# Side-chain replacements in a minibinder against the TRUD domain of tRNA pseudouridine synthase D

Target, the TRUD domain from Xanthomonas oryzae pv. oryzae: GIPNWFGEQRFGRDGGNVAAALVMFGYVQAADGTLAPAPTSRRRLRNDQRSMLLSAARSALFNRVLTARVEQDSWDSALEGEAWMLDGSRSVFGPEPWSDALAERLACFDIHPSGPLWGAGALRSTDQAAAVEQGALSDPQSEALRQGLEAAGLKQERRALRL

Starting binder, 80 residues: DKELYALVFDVFMDVFIDGETDKQFRKKINKTVKKPGSTAEIEIKDGNIKVTVTNNKSGKQFVLSMINKGNGVSIEYKEL

The two are predicted to dock like this:
Amino acid sequence: GIPNWFGEQRFGRDGGNVAAALVMFGYVQAADGTLAPAPTSRRRLRNDQRSMLLSAARSALFNRVLTARVEQDSWDSALEGEAWMLDGSRSVFGPEPWSDALAERLACFDIHPSGPLWGAGALRSTDQAAAVEQGALSDPQSEALRQGLEAAGLKQERRALRL
Amino acid sequence: DKELYALVFDVFMDVFIDGETDKQFRKKINKTVKKPGSTAEIEIKDGNIKVTVTNNKSGKQFVLSMINKGNGVSIEYKEL
């Protein structure tokens, strides 16, 4: 299996769609990492451009969680509190207690660990899995992106971490 | 001033959102600053963009920079 990254084309030229999403949510990020109010814009976003920026923001936050799991060598293994995704599906179940049955399903690629596609609502994951997700998204830019996605009316969803 | 800064900033957003080429960006910036009587110096290198705008009457300047940091871009504003 391989990690289920969103590719660079999702983020536009030089990753600029994430910066543009942040601006859409009212902020710019300075070189020192701090956020400042974005200048008043006369630019109108078409509905397709808005959707593209929302998608870029969601994809960026997912990739940050996947990065954290890859760095911990846990992207393809179980953490306590895992939200499981059925292979080839958007169906999610759990968390549930670790068992030999879950271990066999994971090893056979029947199920995969998941990460958030951010939106309003509670994370499905709990315990260690949720702690990794929350930690990975705790920086100021991630917080602003999360709040903007929630205000835009998106709902919490999941994406498999493993292909 | 504030108004020109916001207009130049919007051209930066066109690069991010519409994926404009360096040539298209330069053309838009020069057009944007010319009407209010300003001139732009544009430096583009390795995914970084620096635009220095000079008011032709007052000589006052500001700089708007886009800096690529691998995992994202930052935008910096500075009056000179």
């Amino acid at each position: 299996g391989i990690p289920n990254w969103f590719g660079e084309q999702r983020f536009g030229r030089d990753g600029g769609n994430v910066a543009a999403a942040l601006v859409m949510f009212g902020y710019v990020q300075a070189a020192d990492g701090t956020l400042a109010p974005a200048p008043t814009s006369r630019r109108r976003l078409r509905n397709d451009q808005r959707s593209m920026l929302l998608s870029a923001a969601r994809s960026a936050l997912f990739n940050r969680v996947l990065t954290a799991r890859v760095e911990q060598d846990s992207w393809d293994s179980a953490l306590e509190g895992e939200a499981w995704m059925l292979d080839g599906s958007r169906s999610v179940f759990g968390p549930e207690p670790w068992s030999d049955a879950l271990a066999e399903r994971l090893a056979c690629f029947d199920i995969h660990p998941s990460g958030p596609l951010w939106g309003a609502g509670a994370l499905r994951s709990t315990d260690q899995a949720a702690a990794v997700e929350q930690g990975a998204l705790s920086d100021p830019q991630s917080e602003a992106l999360r709040q903007g996605l929630e205000a835009a009316g998106l709902k919490q969803e999941r994406r498999a971490l493993r292909l | 001033d504030k108004e020109l800064y916001a207009l130049v900033f919007d051209v930066f957003m066109d690069v991010f959102i519409d994926g404009e080429t360096d040539k298209q960006f330069r053309k838009k910036i020069n057009k944007t600053v010319k009407k209010p009587g300003s001139t732009a110096e544009i430096e583009i290198k390795d995914g970084n963009i620096k635009v220095t705008v000079t008011n032709n009457k007052s000589g006052k300047q500001f700089v708007l920079s886009m800096i690529n940091k691998g995992n994202g871009v930052s935008i910096e504003y500075k009056e000179l």

The site centred on a target helix bearing the small or nonpolar G16, A19, A20 and V23. Around it lay the target's strand V28–A30, a loop with R13 and D14, and a basic loop running from P39 to R46. The binder met this surface mainly through its first helix, while its fourth strand paired with the backbone of target Q29.

All structures and changes in binding described here were computed, and none was measured. Each candidate was made from, and compared with, the incumbent, the best design up to that point. Replacements always refer to binder residues.

1. M13R lowered computed binding. Binder M13, in the first helix, had rested against target V23, and the arginine candidate could not be placed reliably. A charge was probably ill suited to this nonpolar contact.

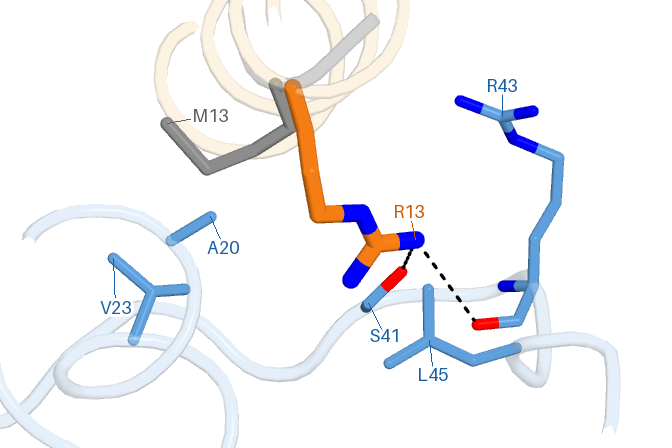
M13R with target A20, V23, S41, R43 and L45, showing the old side chain in gray, the new one in orange and target residues in blue. In every panel, a dashed line is a polar contact in that particular model; the text counts only contacts that most of the models share.

2. With D18S, computed binding went down. Binder D18, at the end of the first helix, had formed a salt bridge with target R43 and a hydrogen bond with target Q49. The candidate's binding mode was uncertain, but a short, neutral serine could not have kept the salt bridge.

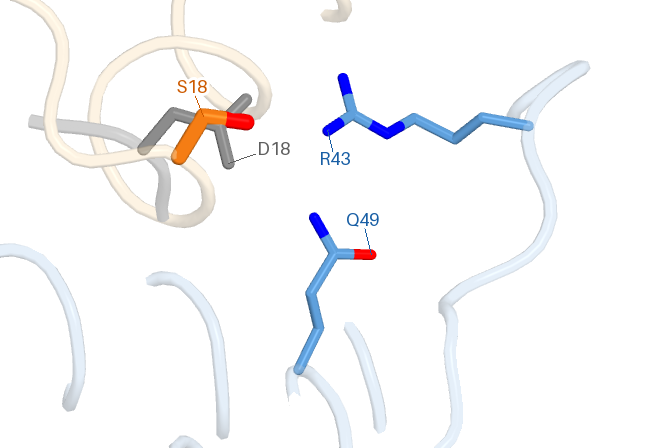
D18S with target R43 and Q49.

3. N68R left computed binding about the same. In the binder's third strand, asparagine had only grazed target D14, whereas arginine formed a salt bridge with it. The cost of desolvating the charges may have offset their attraction. The starting design remained the incumbent.

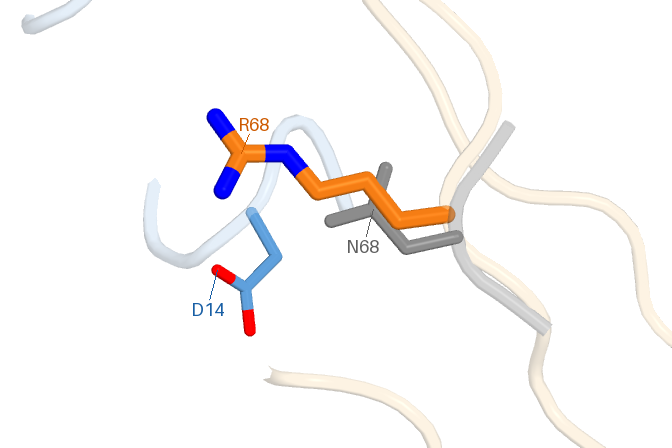
N68R with target D14.

4. F16I sent computed binding up sharply. The phenylalanine, in the first helix, had covered target G16, A19 and A20, while isoleucine touched only G16. Elsewhere, binder V73 reached target G16, and binder D10 and M13 came against target R43 as binder I17 left it. The smaller side chain may have let the surrounding interface settle more snugly. This candidate became the incumbent.

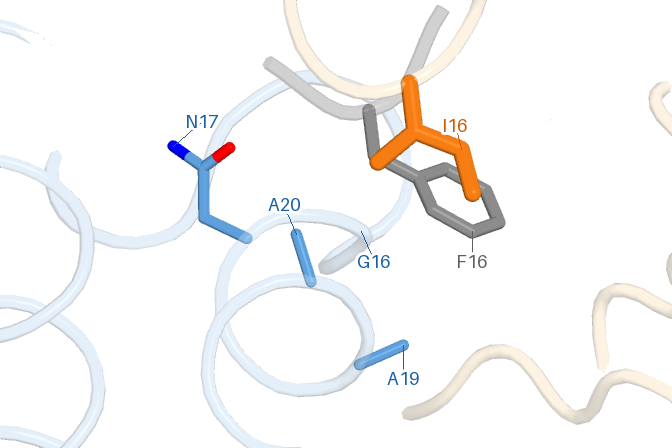
F16I with target G16, N17, A19 and A20.

5. M13D drove computed binding far down. The incumbent's methionine lay against target A20, V23 and R43, and no dependable complex emerged with aspartate. Since charges of both signs had now fared poorly, the position appeared to need a nonpolar side chain, despite the nearby arginine.

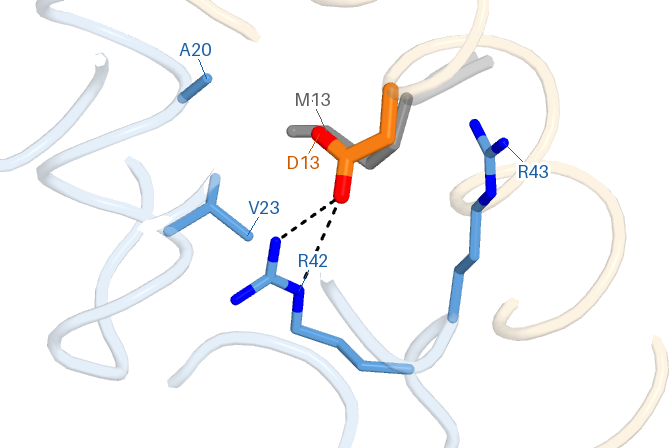
M13D with target A20, V23, R42 and R43.

6. With I16V/E76I, computed binding fell steeply. Valine still touched target G16. In the fourth strand, isoleucine stayed against target A30 and A31 but lacked the glutamate's hydrogen bond to the A31 backbone, and binder S74 lost contact with target A30. Either the missing bond or a looser fit at position 16 could have been responsible.

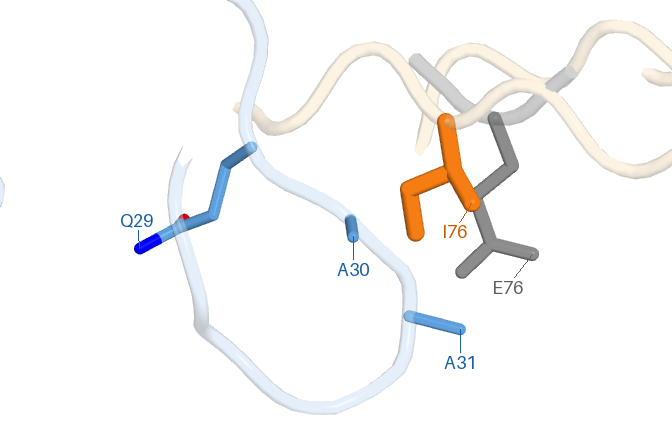
E76I with target Q29, A30 and A31.

7. D14Q/V15M brought a large drop in computed binding. In the first helix, the salt bridge from binder D14 to target R43 gave way to simple contact, and binder D10 and M13 no longer leaned on that arginine. Methionine met target R13 more fully than valine had. Disruption around target R43 was a plausible cause, although neither replacement was tested alone.

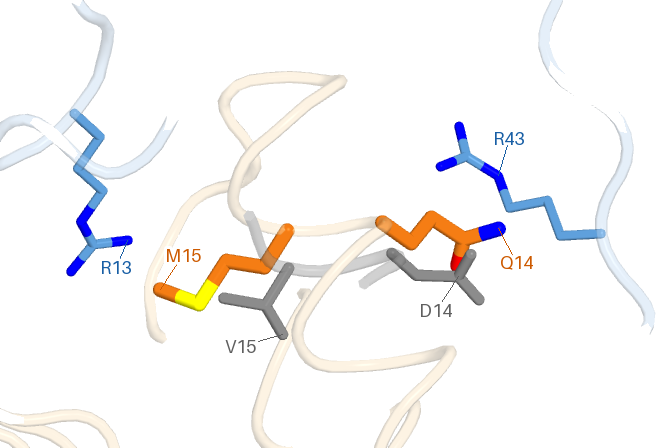
D14Q/V15M with target R13 and R43.

8. For I17F/V73Q, computed binding was much lower. Binder I17, in the first helix, had touched target A20 and Q49; phenylalanine lay among target A20, R43, L45 and L53. In the fourth strand, glutamine kept valine's contact with target G16 but lost target A19. Binder M13, I16 and D18 also gave up interactions. The ring may have crowded its neighbours, or the polar glutamine may have matched the target helix poorly.

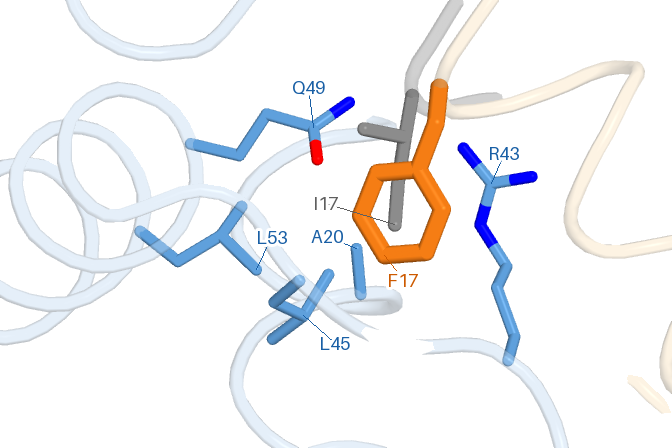
I17F with target A20, R43, L45, Q49 and L53.

9. F9W/N68H took computed binding far down. Binder F9, in the first helix, had nestled among target V23, V28 and P39, and binder N68 had hydrogen-bonded to target D14 in the incumbent. The candidate had no trustworthy modelled arrangement. Tryptophan may have been too large, but its effect could not be separated from that of histidine.

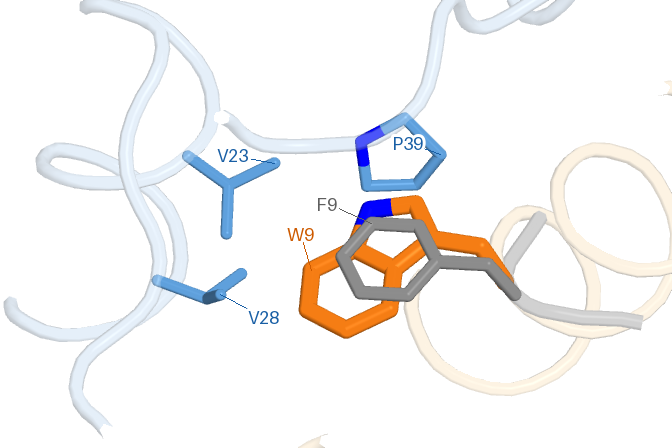
F9W with target V23, V28 and P39.

10. G72N made little difference to computed binding. The glycine, in the fourth strand, had no consistent partner in this comparison, and asparagine merely brushed target D14, Q29 and Q141. There seemed to be room for a side chain but little for it to hold, and the replacement was not kept.

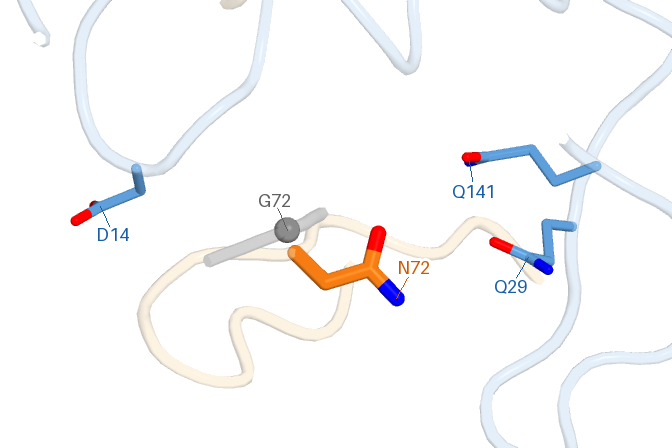
G72N with target D14, Q29 and Q141.

11. With I75F, computed binding went up. The backbone hydrogen bond between this fourth-strand position and target Q29 persisted, and the ring added contact with target V28. The gain probably came from burying more nonpolar surface beside the paired strands. The new incumbent carried F16I/I75F.

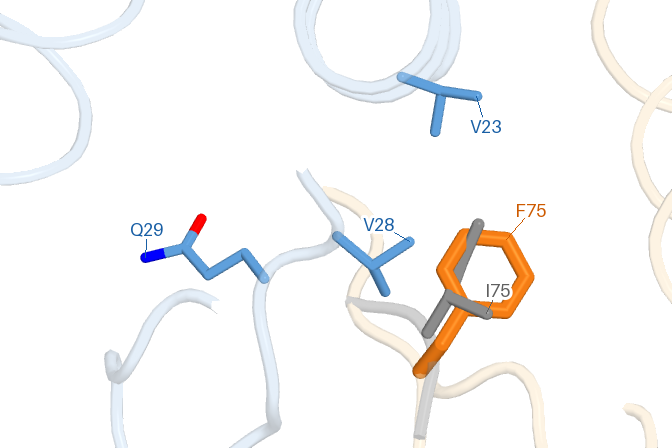
I75F with target V23, V28 and Q29.

12. N68V/G72N raised computed binding. Valine stayed against target D14 without the asparagine's hydrogen bond. Binder G72, which in this incumbent made a backbone hydrogen bond to target D14, gave way to an asparagine that only skimmed target D14, Q29 and Q141. These contacts did not explain the gain. The earlier neutral result for G72N pointed toward N68V, but valine was never tested alone. Both replacements passed into the incumbent.

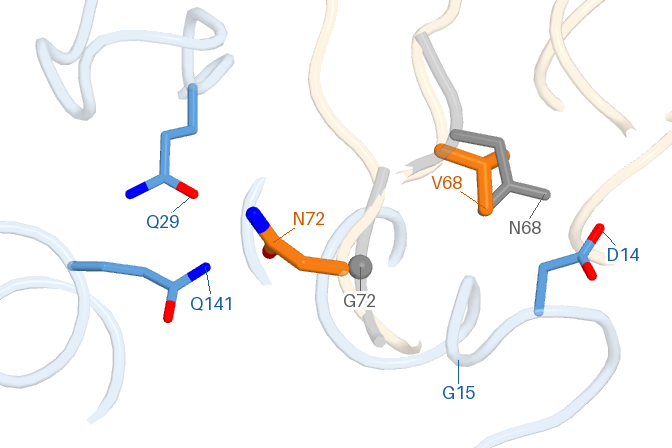
N68V/G72N with target D14, G15, Q29 and Q141.

13. After N72S, computed binding held roughly steady. Serine exchanged the asparagine's glancing contacts for a backbone hydrogen bond with target D14, which suggested that the position tolerated either small polar residue. The incumbent kept N72.

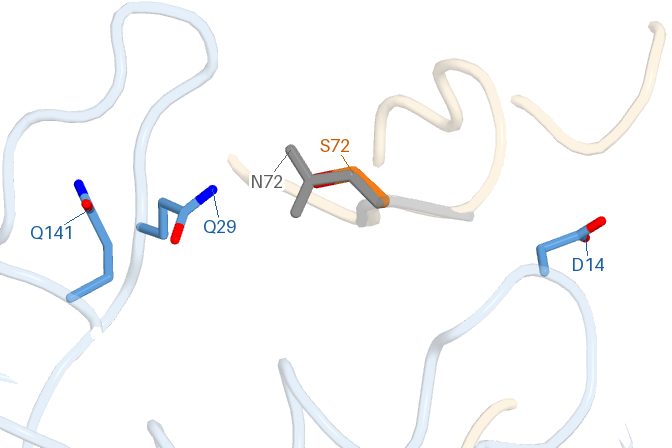
N72S with target D14, Q29 and Q141.

14. F75Y moved computed binding down. Tyrosine preserved the backbone pairing with target Q29 but lost the contact with target V28. Its hydroxyl may have been hard to accommodate in nonpolar surroundings, shifting the ring. Of the residues tried here, only phenylalanine reached that valine, and it fared best.

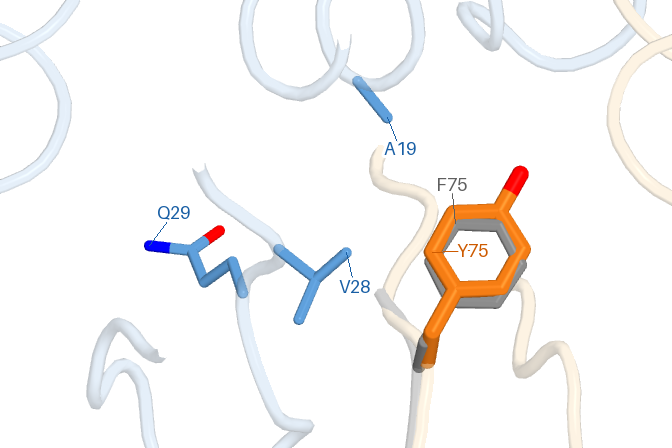
F75Y with target A19, V28 and Q29.

15. I17V left computed binding essentially unchanged. Isoleucine had touched target A20, L45 and Q49, while the shorter valine retained only Q49. The lost contacts apparently contributed little, and binder I17 stayed.

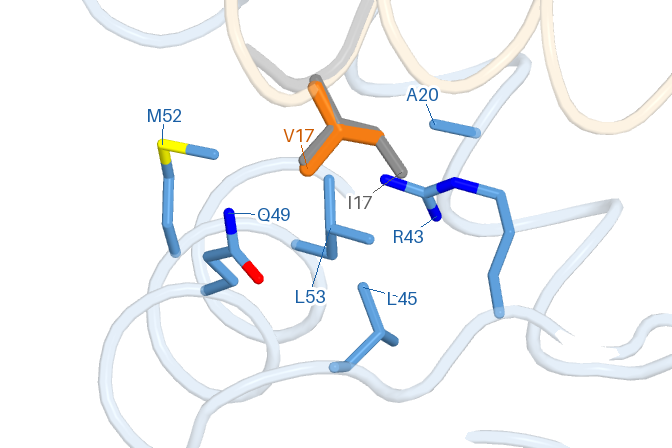
I17V with target A20, R43, L45, Q49, M52 and L53.

16. With Y5R, computed binding stayed about level. The tyrosine, early in the first helix, had leaned on target P39, which arginine scarcely reached. This contact was probably peripheral, and the incumbent was retained.

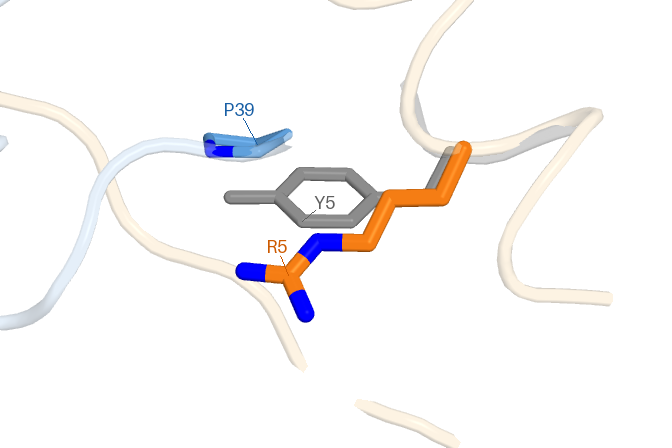
Y5R with target P39.

17. F9K cut computed binding severely. The phenylalanine had sat among target V23, V28 and P39, and the lysine candidate found no well-defined position on the target. A flexible, charged side chain was presumably a poor substitute for a ring in this hydrophobic patch.

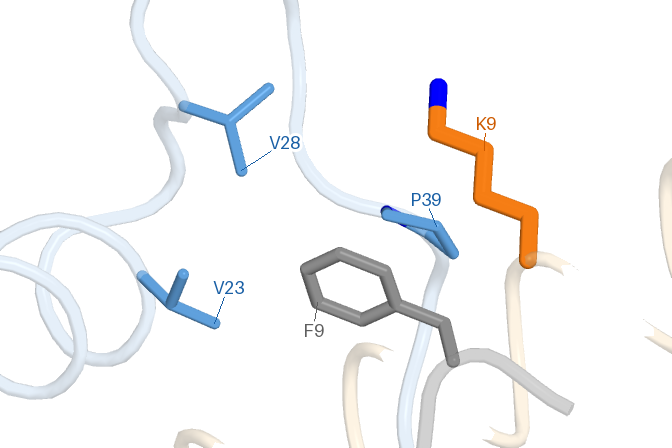
F9K with target V23, V28 and P39.

The best design overall was candidate 12, carrying F16I/N68V/G72N/I75F. Its computed binding was far above that of the start, and its interface was predicted with confidence.

Final binder: DKELYALVFDVFMDVIIDGETDKQFRKKINKTVKKPGSTAEIEIKDGNIKVTVTNNKSGKQFVLSMIVKGNNVSFEYKEL

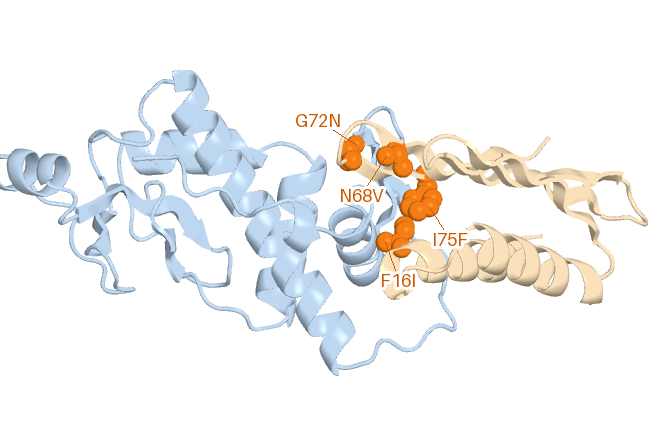
The final complex, with the target in pale blue, the binder in pale orange and the side chains that differ from the start as orange spheres.

Against this target, the predictions favored a nonpolar core of carefully matched size. Binder F9 lay among target V23, V28 and P39, binder M13 lay beside target V23, and binder F75 covered target V28 while pairing with the backbone of target Q29. Opposite target G16, isoleucine at position 16 was much preferred to phenylalanine. Around the core, the favored designs kept binder D14 and D18 as acidic partners for target R43. Binder D10 at target S41 and binder D22 at target R13 also belonged to the interface but were never varied. Valine at binder position 68 was favored in combination with N72, while positions 5, 17 and 72 allowed some latitude.

The predictions argued against lysine at binder position 9, either charge at 13, serine in place of the acid at 18, and a ring hydroxyl at 75. They also strongly disfavored I16V/E76I, D14Q/V15M, I17F/V73Q and F9W/N68H, although that evidence applied only to the pairs.